The target is the PTS lactose/cellobiose transporter subunit IIA from Bombilactobacillus bombi.

Target sequence: MNDKLVSIAMNIILHAGDARKLISEAGDNIANLQLNKAEKKLQSAHESILLAHKAQTNLLQKEANGENIPYSILFNHAQDTLMATTTEFNCTKQLIKLVKTFIKNKQEEDIK

Starting minibinder: SARRARRRRQARQARSILRLIVRRRRRNGGKLTEEDREEINEELKDLDESTLLTLATVGAVGSAVGDEDEVLAEFDALQ

Folding the sequences together gives this model.
């Protein structure tokens, strides 16, 4: 019954995990002021987030076509994981903006 | 008992899968390849839902912050 739902849930989780690994590495790049590397890592993380969304969309299309999708704790966890990963992605993008602003302000002080 | 033996087999397989995930992500620059995902998904078919949930909580998502030993220790703590 649920082998297909388990497979979809695990694909979401694995793609989200790929994204989280890359986001963590982008955070390391930011800490070392390697902002171009961080942005490349975030771009790759975003690709993994989109793959997770595609796996979710395939299931939602089945529900829209009238199939009854049973409740699954694993699938709920997968959706929560994807939302948490998306939040981590957005927060890391904000960190890049913050660091860029800090660098700009410091450069302006040094000119004075 | 047979139930206890099944739990041990489940835990051993889940730890093996966690090791695989951590190592393949490190080798591939943070991502699993399509072949890695297929291999992992085949291994996941033998796990019950409780073990899958524990694995998903610890390793497939949380591996970003821990090395292999830390990820495995977290899995064991949740058993």

All structures here are computer models, and every effect on binding is predicted from them rather than measured.

What does I21G/A56E/T57R do to the starting design, our first template? This candidate ranks far worse. The binder's Ala56 originally rests against the target's Ile13, while its Ile21 and Thr57 only graze the target. Putting a charge beside a hydrophobic side chain may be costly, and glycine can weaken a helix, but the new complex is too uncertain to show what happens.

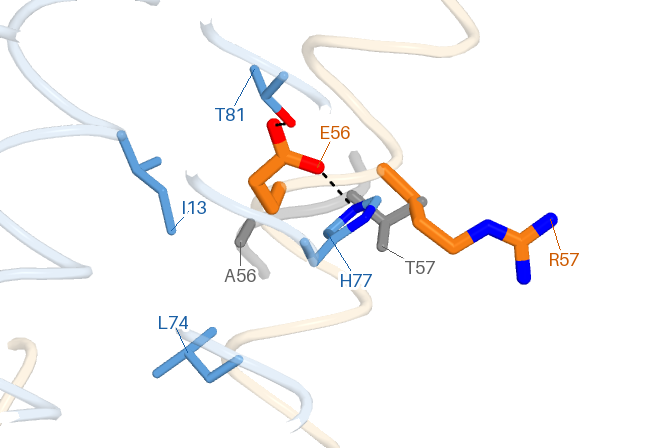
A56E and T57R near the target's Ile13, Leu74, His77 and Thr81, with old side chains in gray, new ones in orange and target residues in blue. The close-ups each come from a single predicted structure, whose polar contacts are dashed; only those that persist from model to model count as bonds in the text.

How does R25K/A60E/G62W fare? It is a much poorer predicted binder. In the template, the binder's Arg25 forms a salt bridge with the target's Asp18, hydrogen-bonds to the backbone of Leu14 and lies against Gly17 and Lys21. Lysine keeps the charge but lacks arginine's broad hydrogen-bonding head. With no reliable model of this complex, the two bulkier residues could equally be responsible.

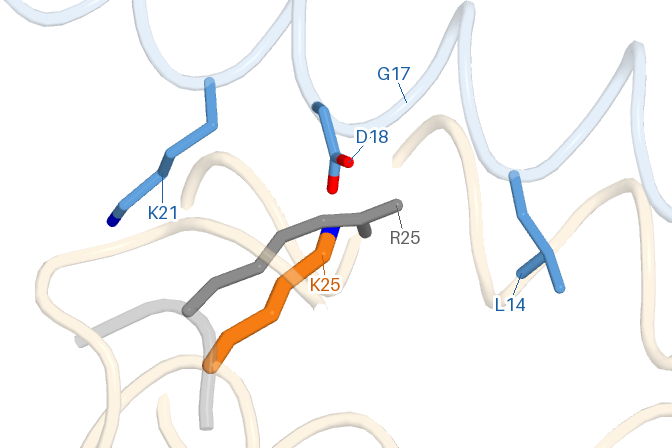
R25K beside the target's Leu14, Gly17, Asp18 and Lys21.

What about L44I/A60G? The pair is computed to be favorable and becomes the template. The binder's Ile44 meets the target's Met10 as leucine did, and Gly60 gives up alanine's faint contact with Ile13 and Gly17. Neighboring binder residues adjust: Asn41 reaches the target's Ser7, and Ala56 trades its contact with Ile13 for a backbone hydrogen bond to His77, which Leu53 leaves. The gain may come from a subtly different fit.

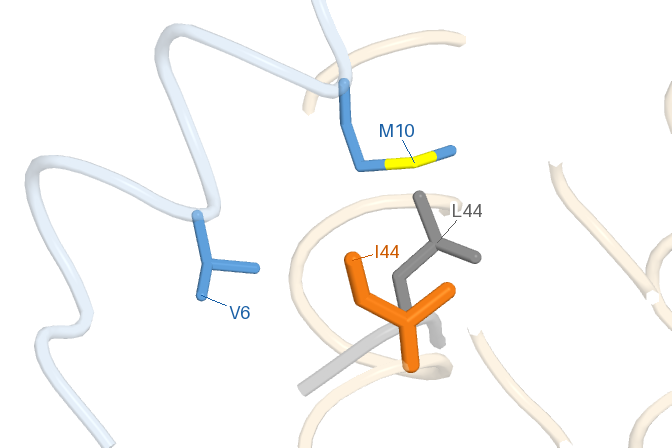
L44I with the target's Val6 and Met10.

Where does L32Y/L47F/E49F/S63G land? It ranks far below the template, and the binder cannot be placed with confidence. Of the four binder residues replaced, only Leu32 has substantial contacts, nestling against the target's Leu14 and Asp18 and hydrogen-bonding to Asp18 through its backbone. Tyrosine might fit poorly there, though that is a guess with three other mutations present.

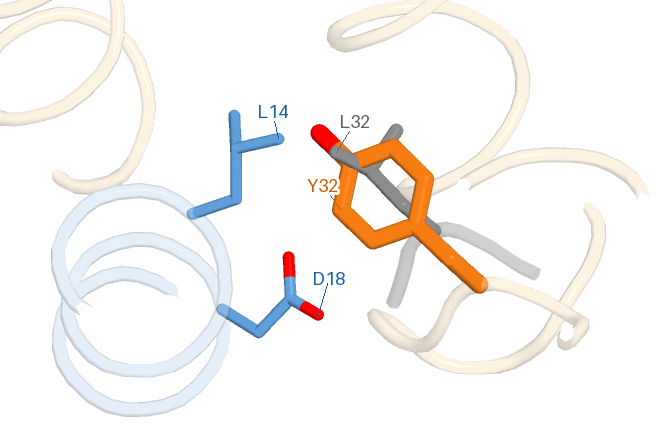
L32Y next to the target's Leu14 and Asp18.

What is the effect of D46G/V61S/A64R? These mutations are predicted to stabilize the complex and are carried forward. Their own contacts explain little: the binder's Ser61 brushes the target's Arg20, Arg64 brushes Ser24, and position 46 stays off the interface. More happens along the binder's third helix, where Glu49 meets the target's Ile73, Leu53 moves from Ile73 to His77, and Ala56 swaps its hydrogen bond for renewed contact with Ile13.

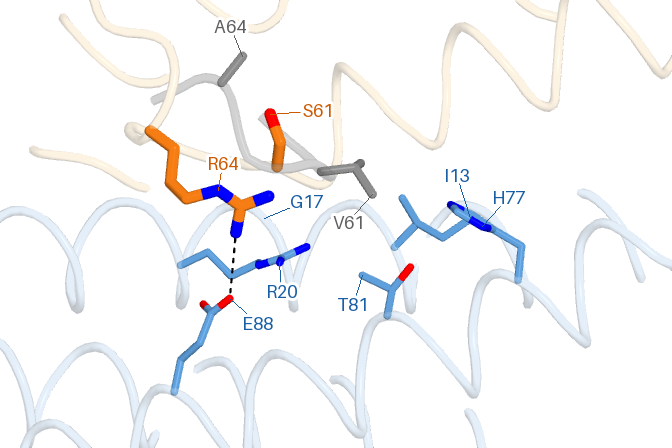
A64R and V61S, shown with target residues including Ile13, Gly17 and Arg20.

How does N41Q/E49L/R64H compare? It ranks worse. The binder's Asn41 touches the target's Ser7 and Met10 and hydrogen-bonds to Asn11. Glutamine, one carbon longer, bonds to Ser7 but leaves the other two, so asparagine's reach may suit this spot better. Leu49 keeps glutamate's contacts, while His64 loses the light touch on the target's Ser24.

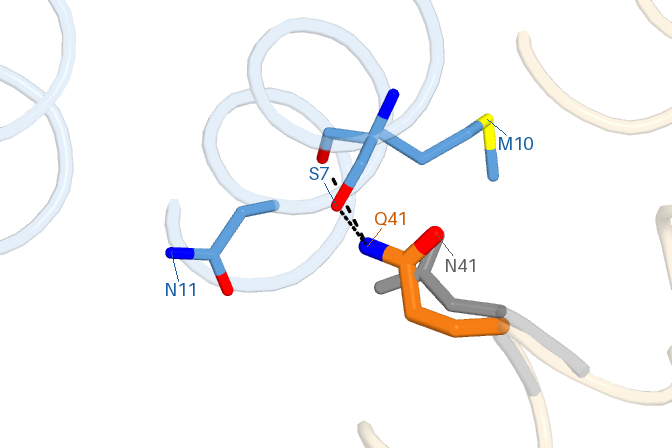
N41Q among the target's Ser7, Met10 and Asn11.

And R37L/S61V/R64A/D69E? This set is computed to be unfavorable. The binder's Arg37 spans the target's Leu14 and His15, whereas the shorter leucine reaches only Leu14. Positions 61 and 64 revert to their starting residues, and although Ala64 meets the target's Lys21, the binder loses the backbone hydrogen bond from Gly60 to Arg20 and the contact of Glu49 with Ile73. Any of these losses could contribute.

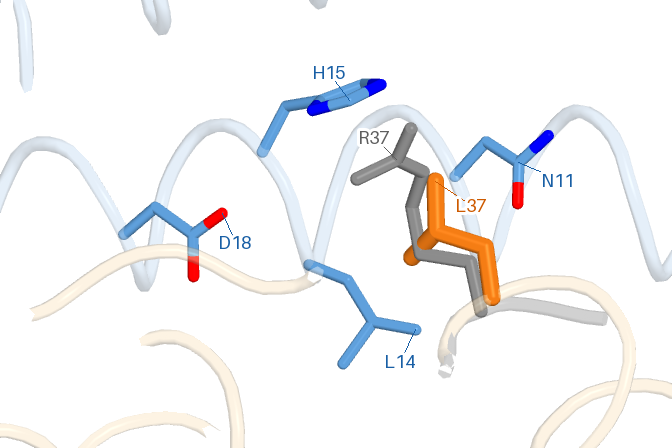
R37L with the target's Asn11, Leu14, His15 and Asp18.

What comes of T54S/G59A/V65K/E70D? The candidate is a better predicted binder and takes over as the template. Only the binder's Ala59 approaches the target, lightly touching Ile13, Leu14 and Gly17 where glycine grazed Gly17 alone. Alanine generally steadies a helix, and its methyl group may fill a little space here. Those contacts are faint, however, and do not establish which mutation helps.

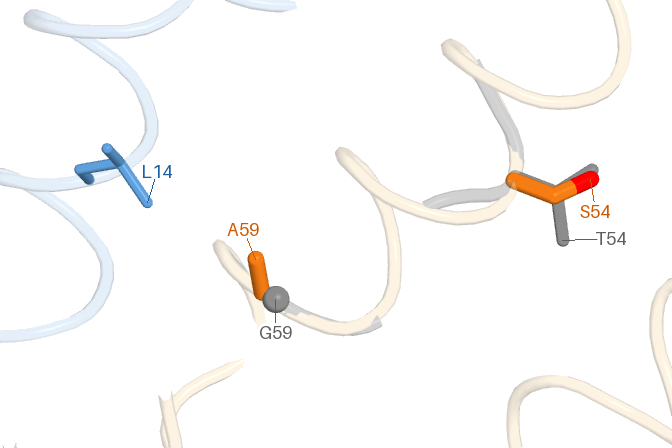
G59A and T54S, shown with the target's Leu14.

How does the complex respond to L52I/A56E/S63T/R64F? It is predicted to be strongly destabilized. The binder's Leu52 bridges the target's Met10 and Leu74, but isoleucine exchanges Met10 for Met1. Glu56 gains a hydrogen bond to the target's His77, yet sits against Ile13 and Leu74. Taking a carboxylate out of water among hydrophobic residues may cost more than that bond returns. Positions 63 and 64 also lose their slight contact.

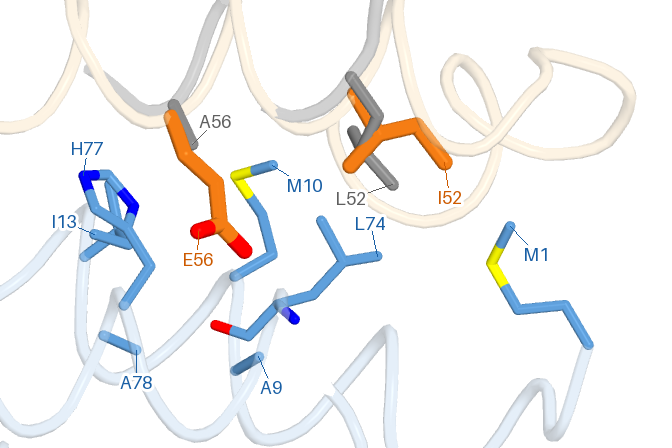
A56E and L52I amid target residues including Met10, Ile13, Leu74 and His77.

What happens with I21Y/A59V/G62D? It ranks much worse. The binder's Tyr21 makes fuller contact with the target's Leu14, and Val59 still only skims the surface. Asp62, though, loses the backbone hydrogen bond that glycine made with the target's Lys21, perhaps because the loop needs glycine's flexibility. The binder's Arg25 and Lys31 also lose hydrogen bonds, to the target's Leu14 and Ser44 respectively.

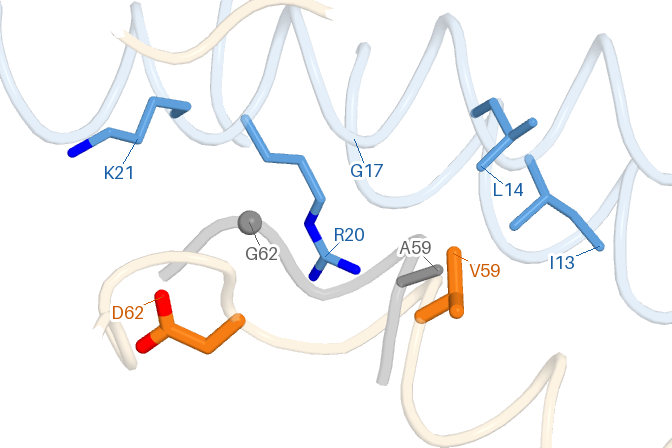
A59V and G62D near the target's Ile13, Leu14, Gly17, Arg20 and Lys21.

Where does R25H/K31H/L32H/R37K stand? It is a poorer predicted binder. The binder's Lys31 normally stretches across the target's Asp18 and Leu22, hydrogen-bonds to Ser44 and forms a salt bridge with Glu47. Histidine, shorter and mostly neutral, retains just a glancing contact with Asp18. His25 and His32 hydrogen-bond to the target's Asp18, and Lys37 to His15, but all three leave Leu14. The new bonds apparently cannot replace the lost salt bridges and hydrophobic cover.

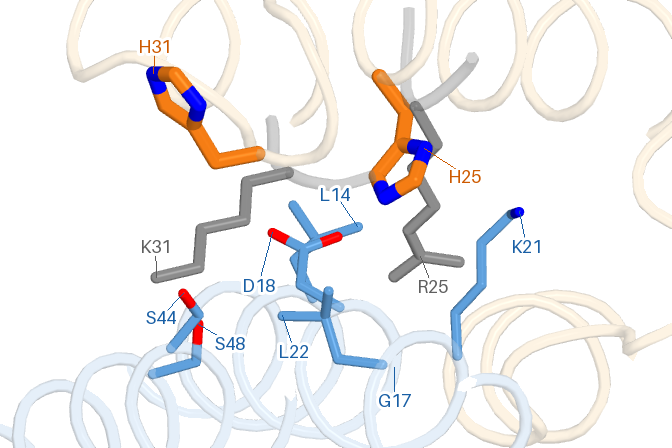
R25H and K31H with target residues including Asp18, Lys21, Leu22 and Ser44.

What does R37K/N41T/I44F/G62E bring? It is computed to be highly unfavorable, despite some added contacts. The binder's Lys37 gains a hydrogen bond to the target's His15 and a salt bridge with Asp18, and Phe44 reaches Leu14 as well as Met10. However, Thr41 loses asparagine's hydrogen bonds to the target's Ser7 and Asn11. Glu62 gives up the backbone bond to Lys21 and lies near the target's Glu88, where like charges would be expected to repel.

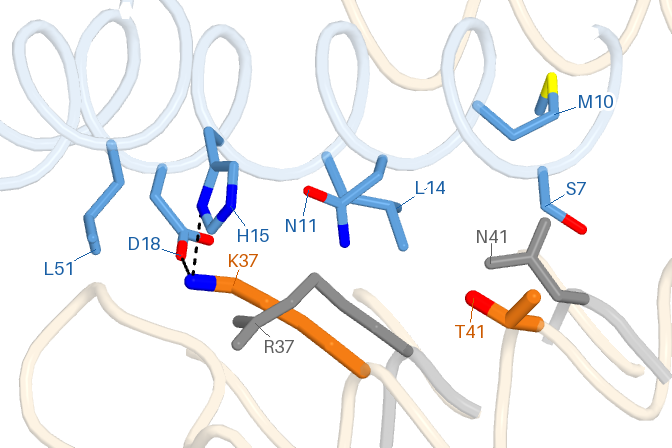
R37K and N41T facing target residues including Ser7, Asn11, His15 and Asp18.

How about R25L/L32K/N41H/S63L? This combination ranks far worse. The binder's Lys32 forms a salt bridge with the target's Asp18, but loses leucine's backbone bond and its contact with Leu14. Leu25 hardly reaches Asp18, His41 touches Ser7 without hydrogen bonding, and the binder's unchanged Lys31 loses much of its hold. Supplying the positive charge from another position does not seem to replace the network around Arg25.

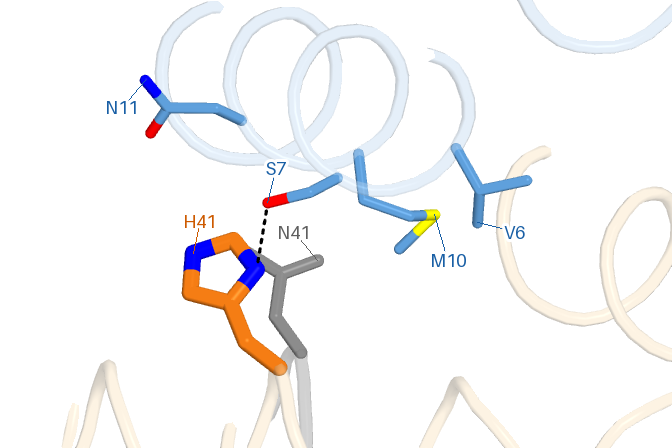
N41H beside the target's Val6, Ser7, Met10 and Asn11.

What do we get from R25Y/L52Y/A56Y/T57E? The result is a far poorer predicted binder, with no dependable bound structure. Tyrosines replace the binder's Arg25, partner to the target's Asp18, along with Leu52 and Ala56, which fit against Met10, Leu74 and Ile13. Crowding and the loss of a positive charge are both plausible causes, but neither can be checked.

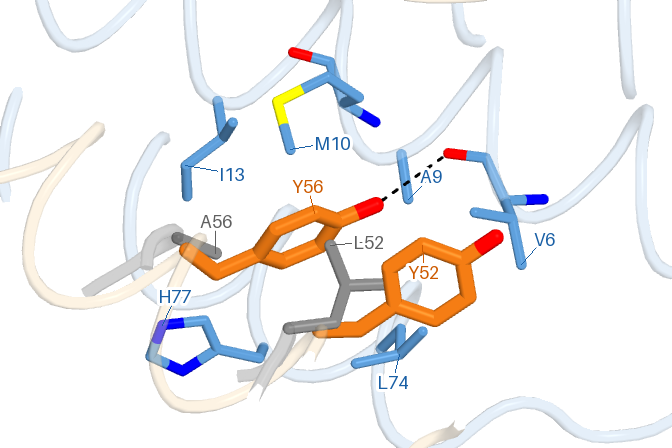
A56Y and L52Y with target residues including Met10, Ile13, Leu74 and His77.

What is the prediction for I40M/L52R? The pair is computed to destabilize the complex. The binder's Ile40 rests against the target's Leu14, a contact that methionine does not maintain. Arg52 keeps the target's Leu74 but trades Met10 for Val6, bringing a charge into hydrophobic surroundings. Both mutations uncover nonpolar target residues, which may explain the drop.

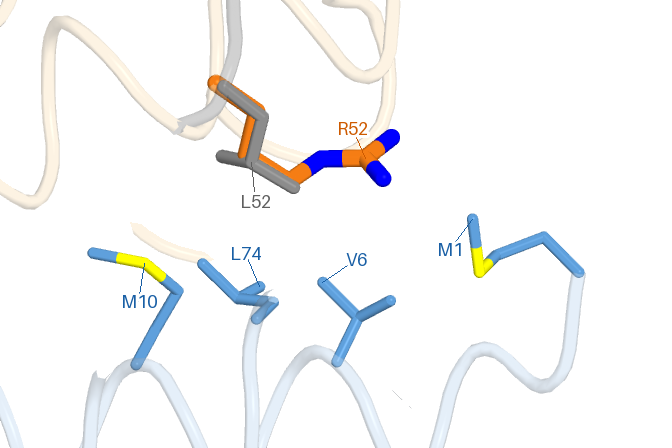
L52R among the target's Met1, Val6, Met10 and Leu74.

How does R25Y/I44L/S61D rank? It comes out far worse. The binder's Tyr25 hydrogen-bonds to the target's Asp18, but loses arginine's salt bridge and its contacts with Leu14, Gly17 and Lys21. The binder's Lys31 also slips from the target's Asp18, Leu22 and the Ser44 backbone. Since Leu44 still meets the target's Met10 and Asp61 forfeits only a faint contact, position 25 is the likeliest cause.

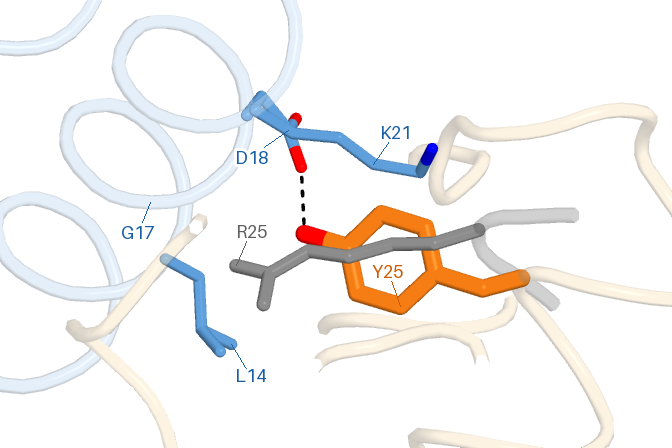
R25Y alongside the target's Leu14, Gly17, Asp18 and Lys21.

What does L32V/R64Q do? It ranks about level with the template, which is retained. The binder's Val32 no longer reaches the target's Leu14 but preserves the contact and backbone hydrogen bond with Asp18, while Gln64 stays peripheral. The binder's Ile21 closes in on the target's Leu14, and its Arg25 and Lys31 add hydrogen bonds to Lys21 and Ser48, possibly offsetting the loss.

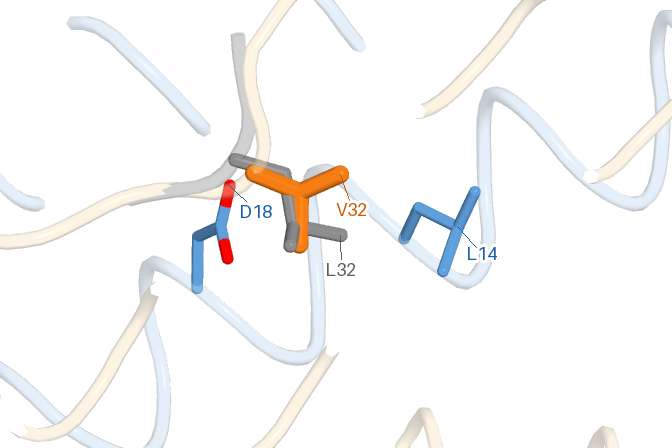
L32V with the target's Leu14 and Asp18.

The best design overall combines L44I/A60G, D46G/V61S/A64R and T54S/G59A/V65K/E70D. It ranks far better than the start, and its interface is modelled with confidence.

Final minibinder: SARRARRRRQARQARSILRLIVRRRRRNGGKLTEEDREEINEEIKGLDESTLLSLATVAGSGSRKGDEDDVLAEFDALQ

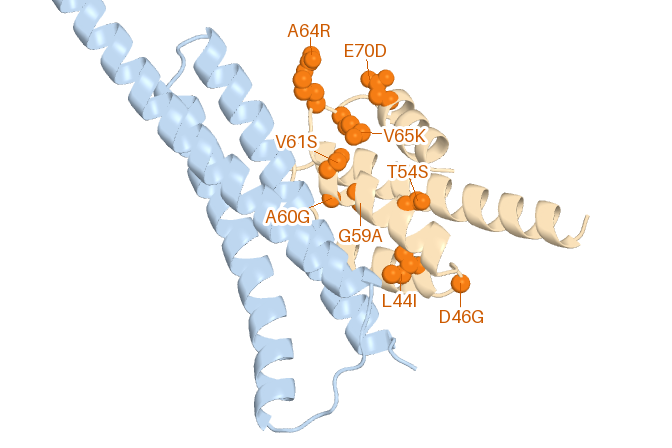
The whole final complex, with the target in pale blue, the binder in pale orange and side chains that differ from the start as orange spheres.

So what does this target want? Mutations always came in groups, so preferences at single positions are inferences. The predictions favor long, positively charged binder residues at its acidic sites: Arg25 for the target's Asp18, and Lys31 for Glu47 and Ser44. Every candidate that replaces Arg25 ranks worse. They also favor the binder's Arg37 across the target's Leu14 and His15, and the compact, polar Asn41 between Ser7 and Asn11.

On the hydrophobic surface, the predictions favor aliphatic binder side chains: Ile40 and Leu32 against the target's Leu14, Ile44 against Met10, Leu52 between Met10 and Leu74, and Leu53 against Ile73 and His77. Valine appears tolerable at position 32. Small residues seem to suit the binder's third helix and following loop, with Ala56 at the target's Ile13, Ala59 nearby, and Gly60 and Gly62 offering their backbones to Arg20 and Lys21.

The predictions argue against charged or aromatic residues at binder positions 52 and 56, acidic or bulky ones at 62, and trading an established network for a new hydrogen bond or salt bridge. The computed gains come from conservative or peripheral mutations that leave the main contacts in place.